# Single mutations in a nanobody designed against Gp048

The target was Gp048, with the sequence: MTDKVEQLIQEKNLTAPRITPEHIDSVIVDETYTVLPSGKVMVCELILKNGFSVRGESSCVSIENFDRDIGILVSRRNAVDQIWQLEGYLLQQRLHEEAEANDLVASLGGDDCEGCKI

The starting nanobody, numbered sequentially like the target, was: EVQLVESGGGLVQAGGSLRLSCAASGSISRILMTGWYRQAPGKQRVVVASILNNGSTNYSNSVKGRFTISRDNAKNTVYLQMNSLKPEDTAVYYCWLYDTVMDEYWGQGTQVTVSS

In silico complex, binder last:
Amino acid sequence: MTDKVEQLIQEKNLTAPRITPEHIDSVIVDETYTVLPSGKVMVCELILKNGFSVRGESSCVSIENFDRDIGILVSRRNAVDQIWQLEGYLLQQRLHEEAEANDLVASLGGDDCEGCKI
Amino acid sequence: EVQLVESGGGLVQAGGSLRLSCAASGSISRILMTGWYRQAPGKQRVVVASILNNGSTNYSNSVKGRFTISRDNAKNTVYLQMNSLKPEDTAVYYCWLYDTVMDEYWGQGTQVTVSS
Repeated sequence: MTDKVEQLIQEKNLTAPRITPEHIDSVIVDETYTVLPSGKVMVCELILKNGFSVRGESSCVSIENFDRDIGILVSRRNAVDQIWQLEGYLLQQRLHEEAEANDLVASLGGDDCEGCKI
Repeated sequence: EVQLVESGGGLVQAGGSLRLSCAASGSISRILMTGWYRQAPGKQRVVVASILNNGSTNYSNSVKGRFTISRDNAKNTVYLQMNSLKPEDTAVYYCWLYDTVMDEYWGQGTQVTVSS
């Protein structure tokens, strides 16, 4: 009984579109780190496969609290978060376009398919 | 899932040397930065050394000139060569890793004891 429900959950999970960390990593082709003139801010720039770029920054209140490793980790995390947002938007846009294409096909097709809507 | 396993700790006399190793295994994204922290009894964990994916290194002032961090990308292993050891270096040494999608991993630690 519960095995059938578990199987459906697994099948739906396998077919559900999602963005993975492997995909996020696969779109990054270059990275640079720049400390701005104040000495308190690091900017990470990530260049993406399609030529777009994202940036993240790290800052501290005083120069003596600036740490290179922390600056790298925080600025890169903030840049990677931008990629997650962009990829999420792109996935949602693709699903929307697929739904509109399916609606157009249904409106043009007339009487035809098994399980036609409306 | 990533596992980090430290080795090479032990007891050594002041002025001696040890080489710590940290092997990364499992399904790992590309490595961004890896390094070592240490924690002495009753104290906070502090940075020792790090190495970035471009080979750039960073050291705490207390270990500069005595410790050297390096890595072997073919073996997914990072090393800490510790020379001119002092009793103040006595601690549990933890290896850590950040991957390129910003997941953090830690080892379980290896004890280093430096006797006078």

All structures and effects on binding described here were computed, not measured.

## Round 1: L52K

The predicted affinity with L52K was an improvement over the starting design. In CDR2, L52 had packed against the target's I72, whereas the lysine formed a salt bridge with the target's D69. The binder's N58 also gained packing and a backbone hydrogen bond with the target's N65, so the benefit may have extended beyond the new charge pair. The mutation was kept.

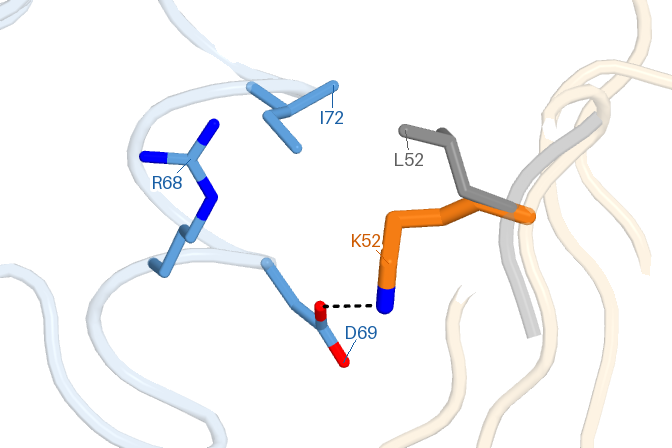
L52K is shown beside the target's R68, D69 and I72, with the old side chain in gray, the new one in orange and target residues in blue. Only one of the repeated predictions is pictured each time, with dashes for its possible hydrogen bonds; the text goes by what most predictions agree on, which may be fewer bonds.

## Round 2: L32F

The binder bearing L32F was predicted to outperform the best design so far. This CDR1 leucine had rested against the target's R76 alone, but phenylalanine also reached I72 and L73, probably covering more of the helix's nonpolar surface. The gain came even though the binder's K52 lost its salt bridge and N58 its packing on the target's N65. L32F was carried forward with L52K.

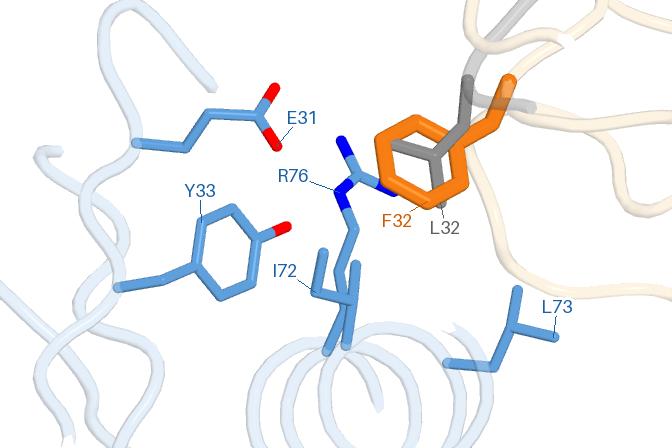
L32F is shown with the target's E31, Y33, I72, L73 and R76.

## Round 3: S29R

For the S29R variant, modelled binding was on par with the best design so far. The CDR1 serine had only grazed the target's P21, and arginine packed against it. Elsewhere, the binder's N58 and W96 gained packing, while M33 lost contact with the target's I72 and N58 lost its hydrogen bond. These changes may have offset one another, and S29 was retained.

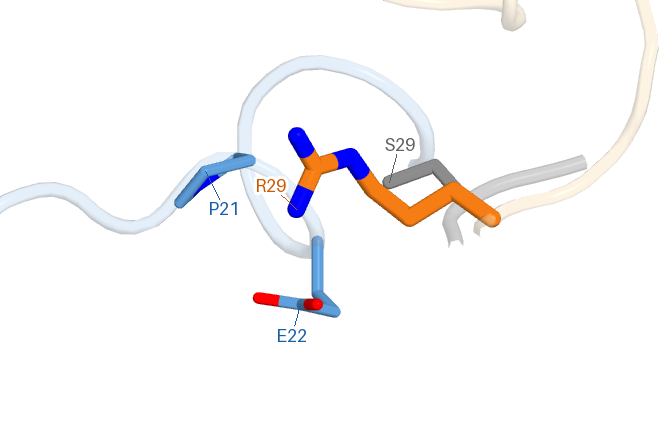
S29R is shown near the target's P21 and E22.

## Round 4: Y98F

With Y98F, predicted affinity stayed close to the best design so far. Both rings packed against the target's L73 from CDR3, suggesting that the tyrosine hydroxyl was dispensable. A new salt bridge between the binder's E104 and the target's R77 brought no evident advantage, and tyrosine stayed.

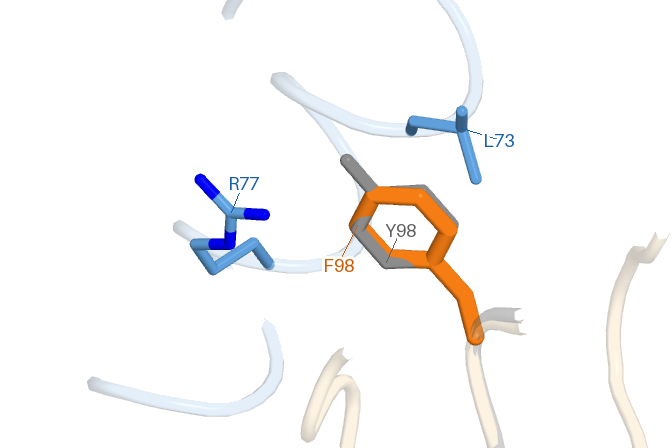
Y98F is shown beside the target's L73 and R77.

## Round 5: D103E

The binder carrying D103E performed like the best design so far in the prediction. Neither acid made a lasting contact with the target from this CDR3 position, which probably explained why an extra methylene mattered little. The mutation was not adopted.

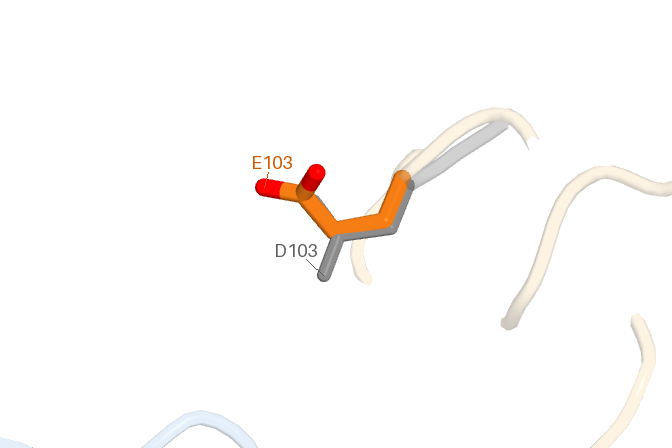
D103E is shown with no target residue close enough to be drawn.

## Round 6: S50P

Predicted binding of the S50P variant was far weaker than that of the best design so far. The CDR2 serine had hydrogen-bonded to the target's D69, whereas proline, which has no donor, merely packed against it. The binder's M33 and N58 also lost packing, although V47 and W96 gained some. The missing bond and a constrained backbone were both plausible causes, and the mutation was discarded.

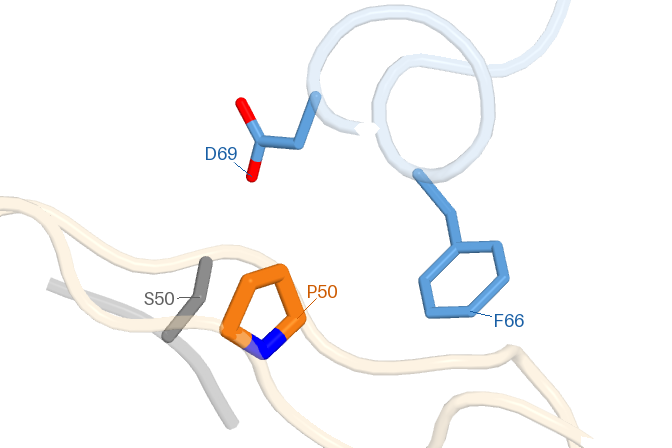
S50P is shown with the target's F66 and D69.

## Round 7: M102Y

M102Y brought a steep decline in predicted affinity from the best design so far. The CDR3 methionine had packed among the target's L73, R76, R77 and V80. The variant could not be placed confidently, so its contacts were unknown, but a rigid ring may have fitted poorly where a flexible chain had lain. Methionine was retained.

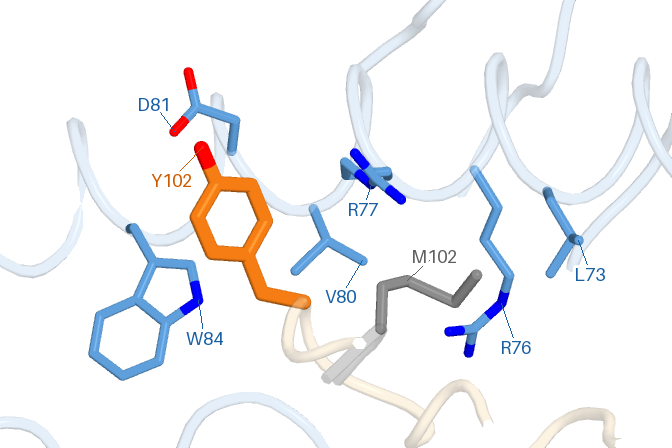
M102Y is shown among the target's L73, R76, R77, V80, D81 and W84.

## Round 8: D99F

The binder bearing D99F was predicted to fall far short of the best design so far. D99, in CDR3, had only brushed the target's R76, and the variant had no reliable binding arrangement. The contacts did not explain so large a loss, although the aspartate may have supported the loop's shape. It was left in place.

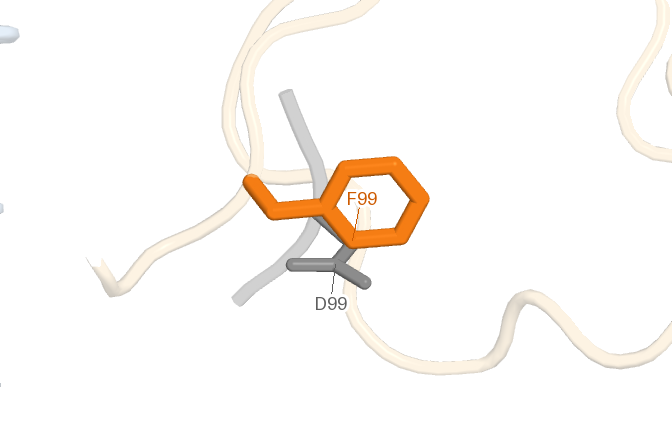
D99F is shown on the earlier design's pose, with no target residue close enough to be drawn.

## Round 9: M33Y

For M33Y, computed binding was weaker than that of the best design so far. The CDR1 methionine had packed against the target's D69, I72 and L73. Tyrosine kept D69 and L73 and added a hydrogen bond to D69, but lost I72. The binder's K52 regained its salt bridge, while N58 lost its hydrogen bond. The added polar contacts apparently did not compensate, and the mutation was dropped.

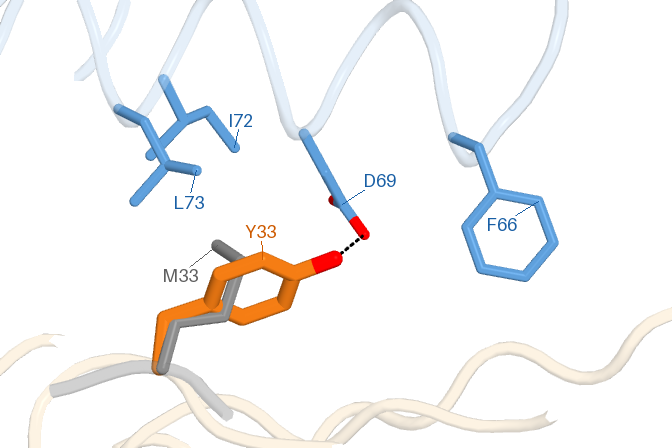
M33Y is shown with the target's F66, D69, I72 and L73.

## Round 10: M33N

Predicted affinity with M33N fell sharply from the best design so far. Of the methionine's packing, the shorter, polar asparagine preserved only a glancing contact with the target's L73. The binder's N58 and V101 also lost packing against the target's F66 and D25, respectively. Together with M33Y, this suggested that the site suited a flexible, nonpolar chain, and M33 stayed.

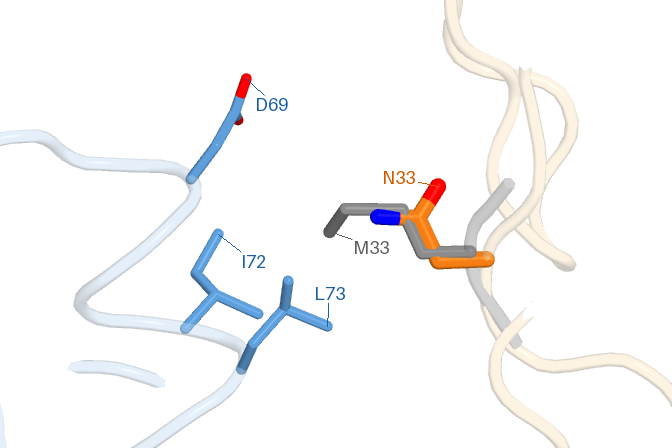
M33N is shown beside the target's D69, I72 and L73.

## Round 11: S50N

The binder with S50N was expected to perform like the best design so far. Asparagine preserved the serine's hydrogen bond to the target's D69 and added packing against F66. The contrast with proline was consistent with a need for a donor here, but serine was kept.

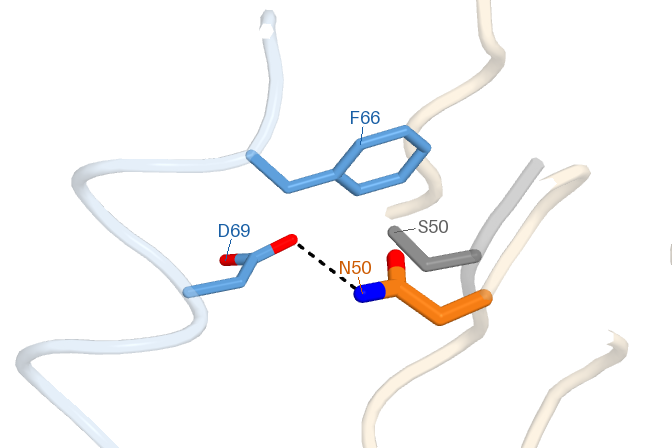
S50N is shown with the target's F66 and D69.

## Round 12: V101L

The V101L variant's modelled binding was weaker than that of the best design so far. In CDR3, valine had packed against the target's helical P21, I24 and D25, whereas leucine lost D25. The compact, branched valine probably matched this surface more closely, and it was retained.

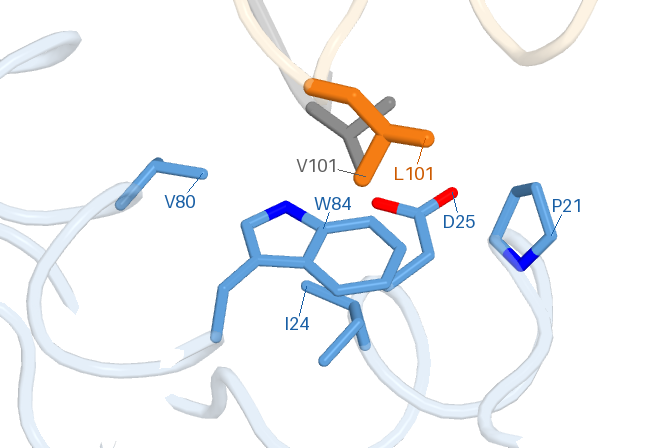
V101L is shown among the target's P21, I24, D25, V80 and W84.

## Round 13: S50H

S50H left predicted affinity about level with the best design so far. Like serine, histidine hydrogen-bonded to the target's D69. It also packed against F66 and D69, while the binder's W96 gained contact with the target's L73. The position thus seemed to accept larger donors without rewarding their extra packing, and the mutation was not kept.

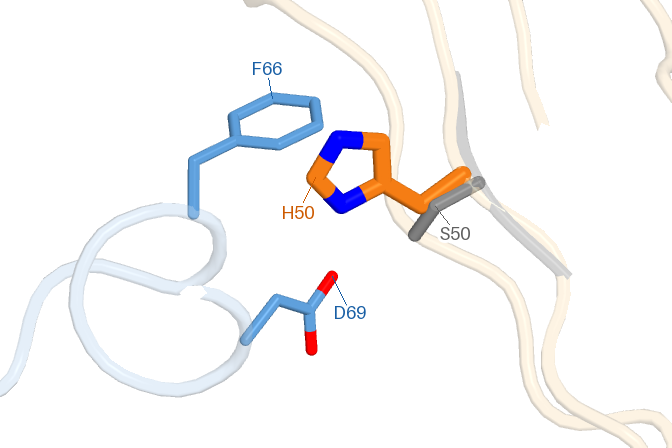
S50H is shown beside the target's F66 and D69.

## Round 14: N58T

The binder bearing N58T was predicted to match the best design so far. The CDR2 asparagine had packed against the target's F66 and hydrogen-bonded to the backbone of N65 in a loop. Threonine packed against both and bonded to D69 instead. One polar contact appeared to substitute for another, and N58 remained.

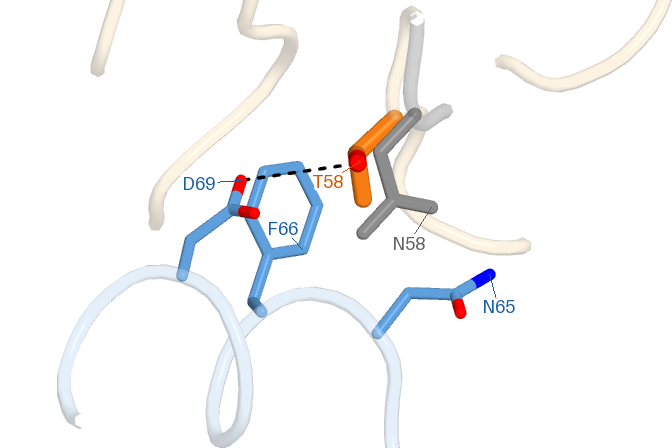
N58T is shown with the target's N65, F66 and D69.

## Round 15: Y98E

For Y98E, predicted binding was much weaker than that of the best design so far. The ring that had covered the target's L73 was gone, and no dependable pose emerged. Since phenylalanine had been tolerated, the likely cause was replacing nonpolar packing with a charge beside a leucine. The mutation was rejected.

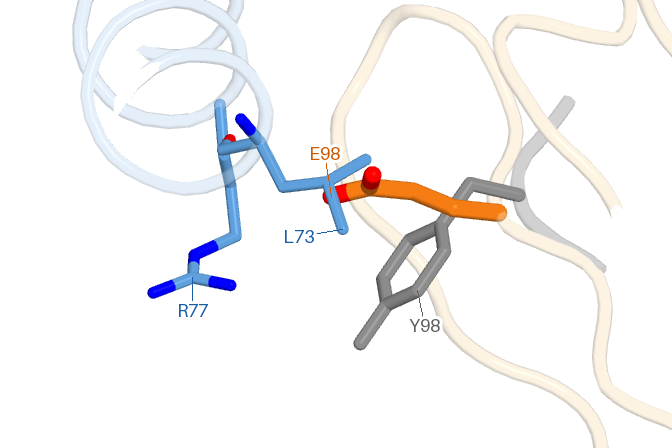
Y98E is shown on the earlier design's pose, near the target's L73 and R77.

## Round 16: N58P

Computed affinity with N58P declined from the best design so far. Proline lost the contacts with the target's N65 and F66 and only skimmed D69, while the binder's framework residue V47 also lost its packing on F66. Unlike threonine, proline offered no replacement hydrogen bond, which may have contributed. Asparagine was kept.

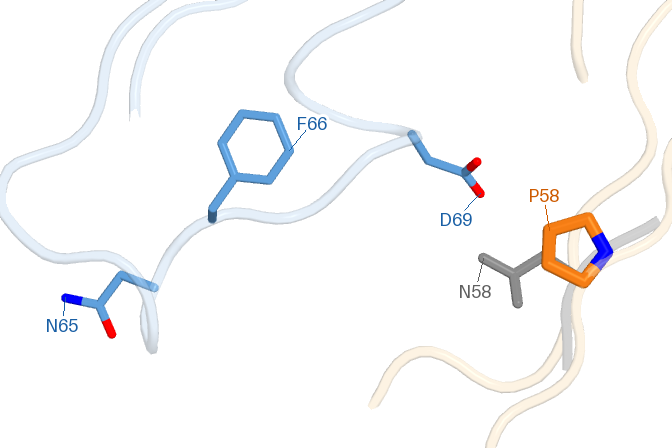
N58P is shown beside the target's N65, F66 and D69.

## Round 17: M102P

The binder carrying M102P was predicted to underperform the best design so far by a wide margin. As with tyrosine, its placement was too uncertain to assign contacts. Proline presumably lacked methionine's reach across the target's L73, R76, R77 and V80, and may have distorted CDR3. M102 again stayed.

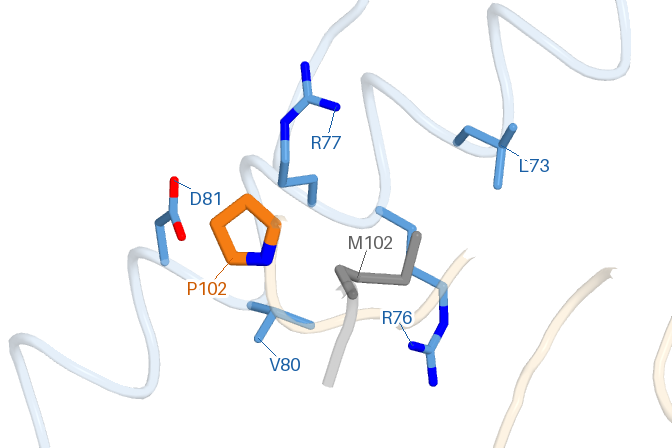
M102P is shown on the earlier design's pose, with the target's L73, R76, R77, V80 and D81.

## Round 18: R30H

The R30H variant's predicted binding was comparable to that of the best design so far. The CDR1 arginine had formed a salt bridge with the target's D25, which histidine hardly reached. The bridge therefore seemed to contribute little, perhaps because water competed for both charges. The mutation was not adopted.

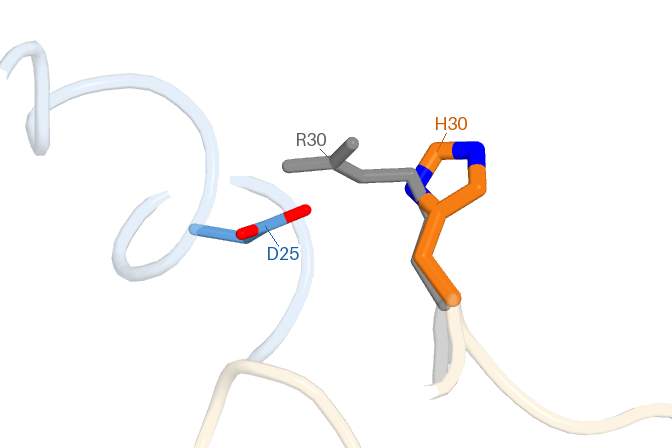
R30H is shown near the target's D25.

## Round 19: S29Q

With S29Q, predicted affinity showed no clear departure from the best design so far. Glutamine packed against the target's P21 and E22, where serine had made only faint contact with P21. As with arginine, a longer side chain brought no evident benefit, and serine remained.

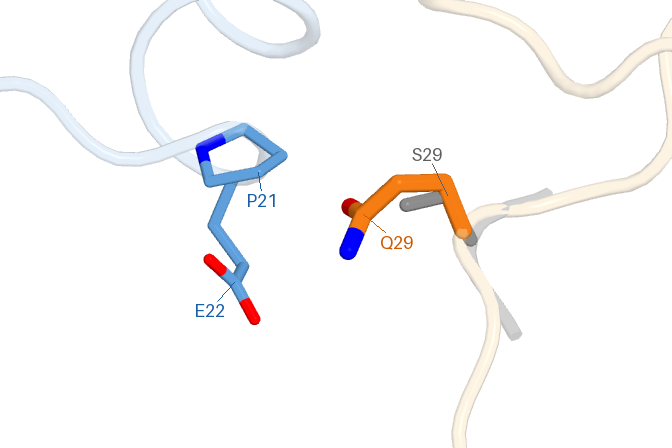
S29Q is shown with the target's P21 and E22.

## The final design and the target's preferences

The best design overall combined L52K and L32F. It was predicted to bind better than the starting nanobody, with moderate confidence in its interface.

Its sequence was: EVQLVESGGGLVQAGGSLRLSCAASGSISRIFMTGWYRQAPGKQRVVVASIKNNGSTNYSNSVKGRFTISRDNAKNTVYLQMNSLKPEDTAVYYCWLYDTVMDEYWGQGTQVTVSS

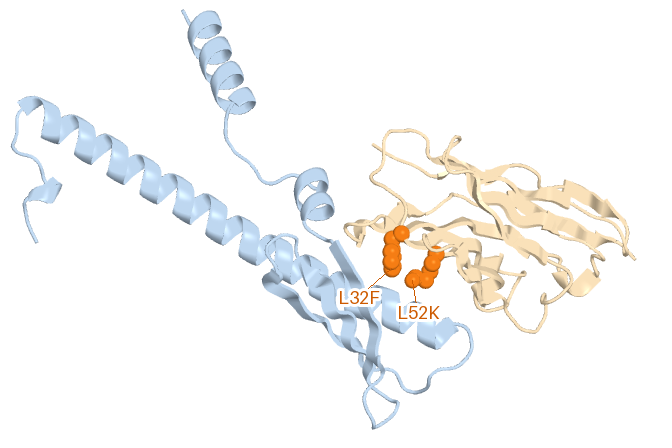
The final complex is shown with the target in pale blue, the binder in pale orange and the side chains that differ from the start as orange spheres.

The predictions favored nonpolar coverage of the target helix bearing I72, L73, R76 and V80. In the binder, this meant phenylalanine at 32, flexible methionines at 33 and 102, and an aromatic ring at 98. Valine was preferred to leucine at 101, against the target's P21, I24 and D25. The binder's T100 hydrogen-bonded to the target's D25 and R76, but was never varied.

Around the target's N65, F66 and D69, the predictions favored hydrogen-bonding side chains: serine, asparagine or histidine at binder position 50, and asparagine or threonine at 58. Lysine was preferred to leucine at 52, although in the final model it packed against the target's I72 without its earlier salt bridge.

Binder positions 29, 30 and 103 tolerated the changes tried, and extra salt bridges did not reliably improve predicted binding. The changes to avoid were proline at 50, 58 or 102, tyrosine at 33 or 102, asparagine at 33, glutamate at 98 and phenylalanine at 99.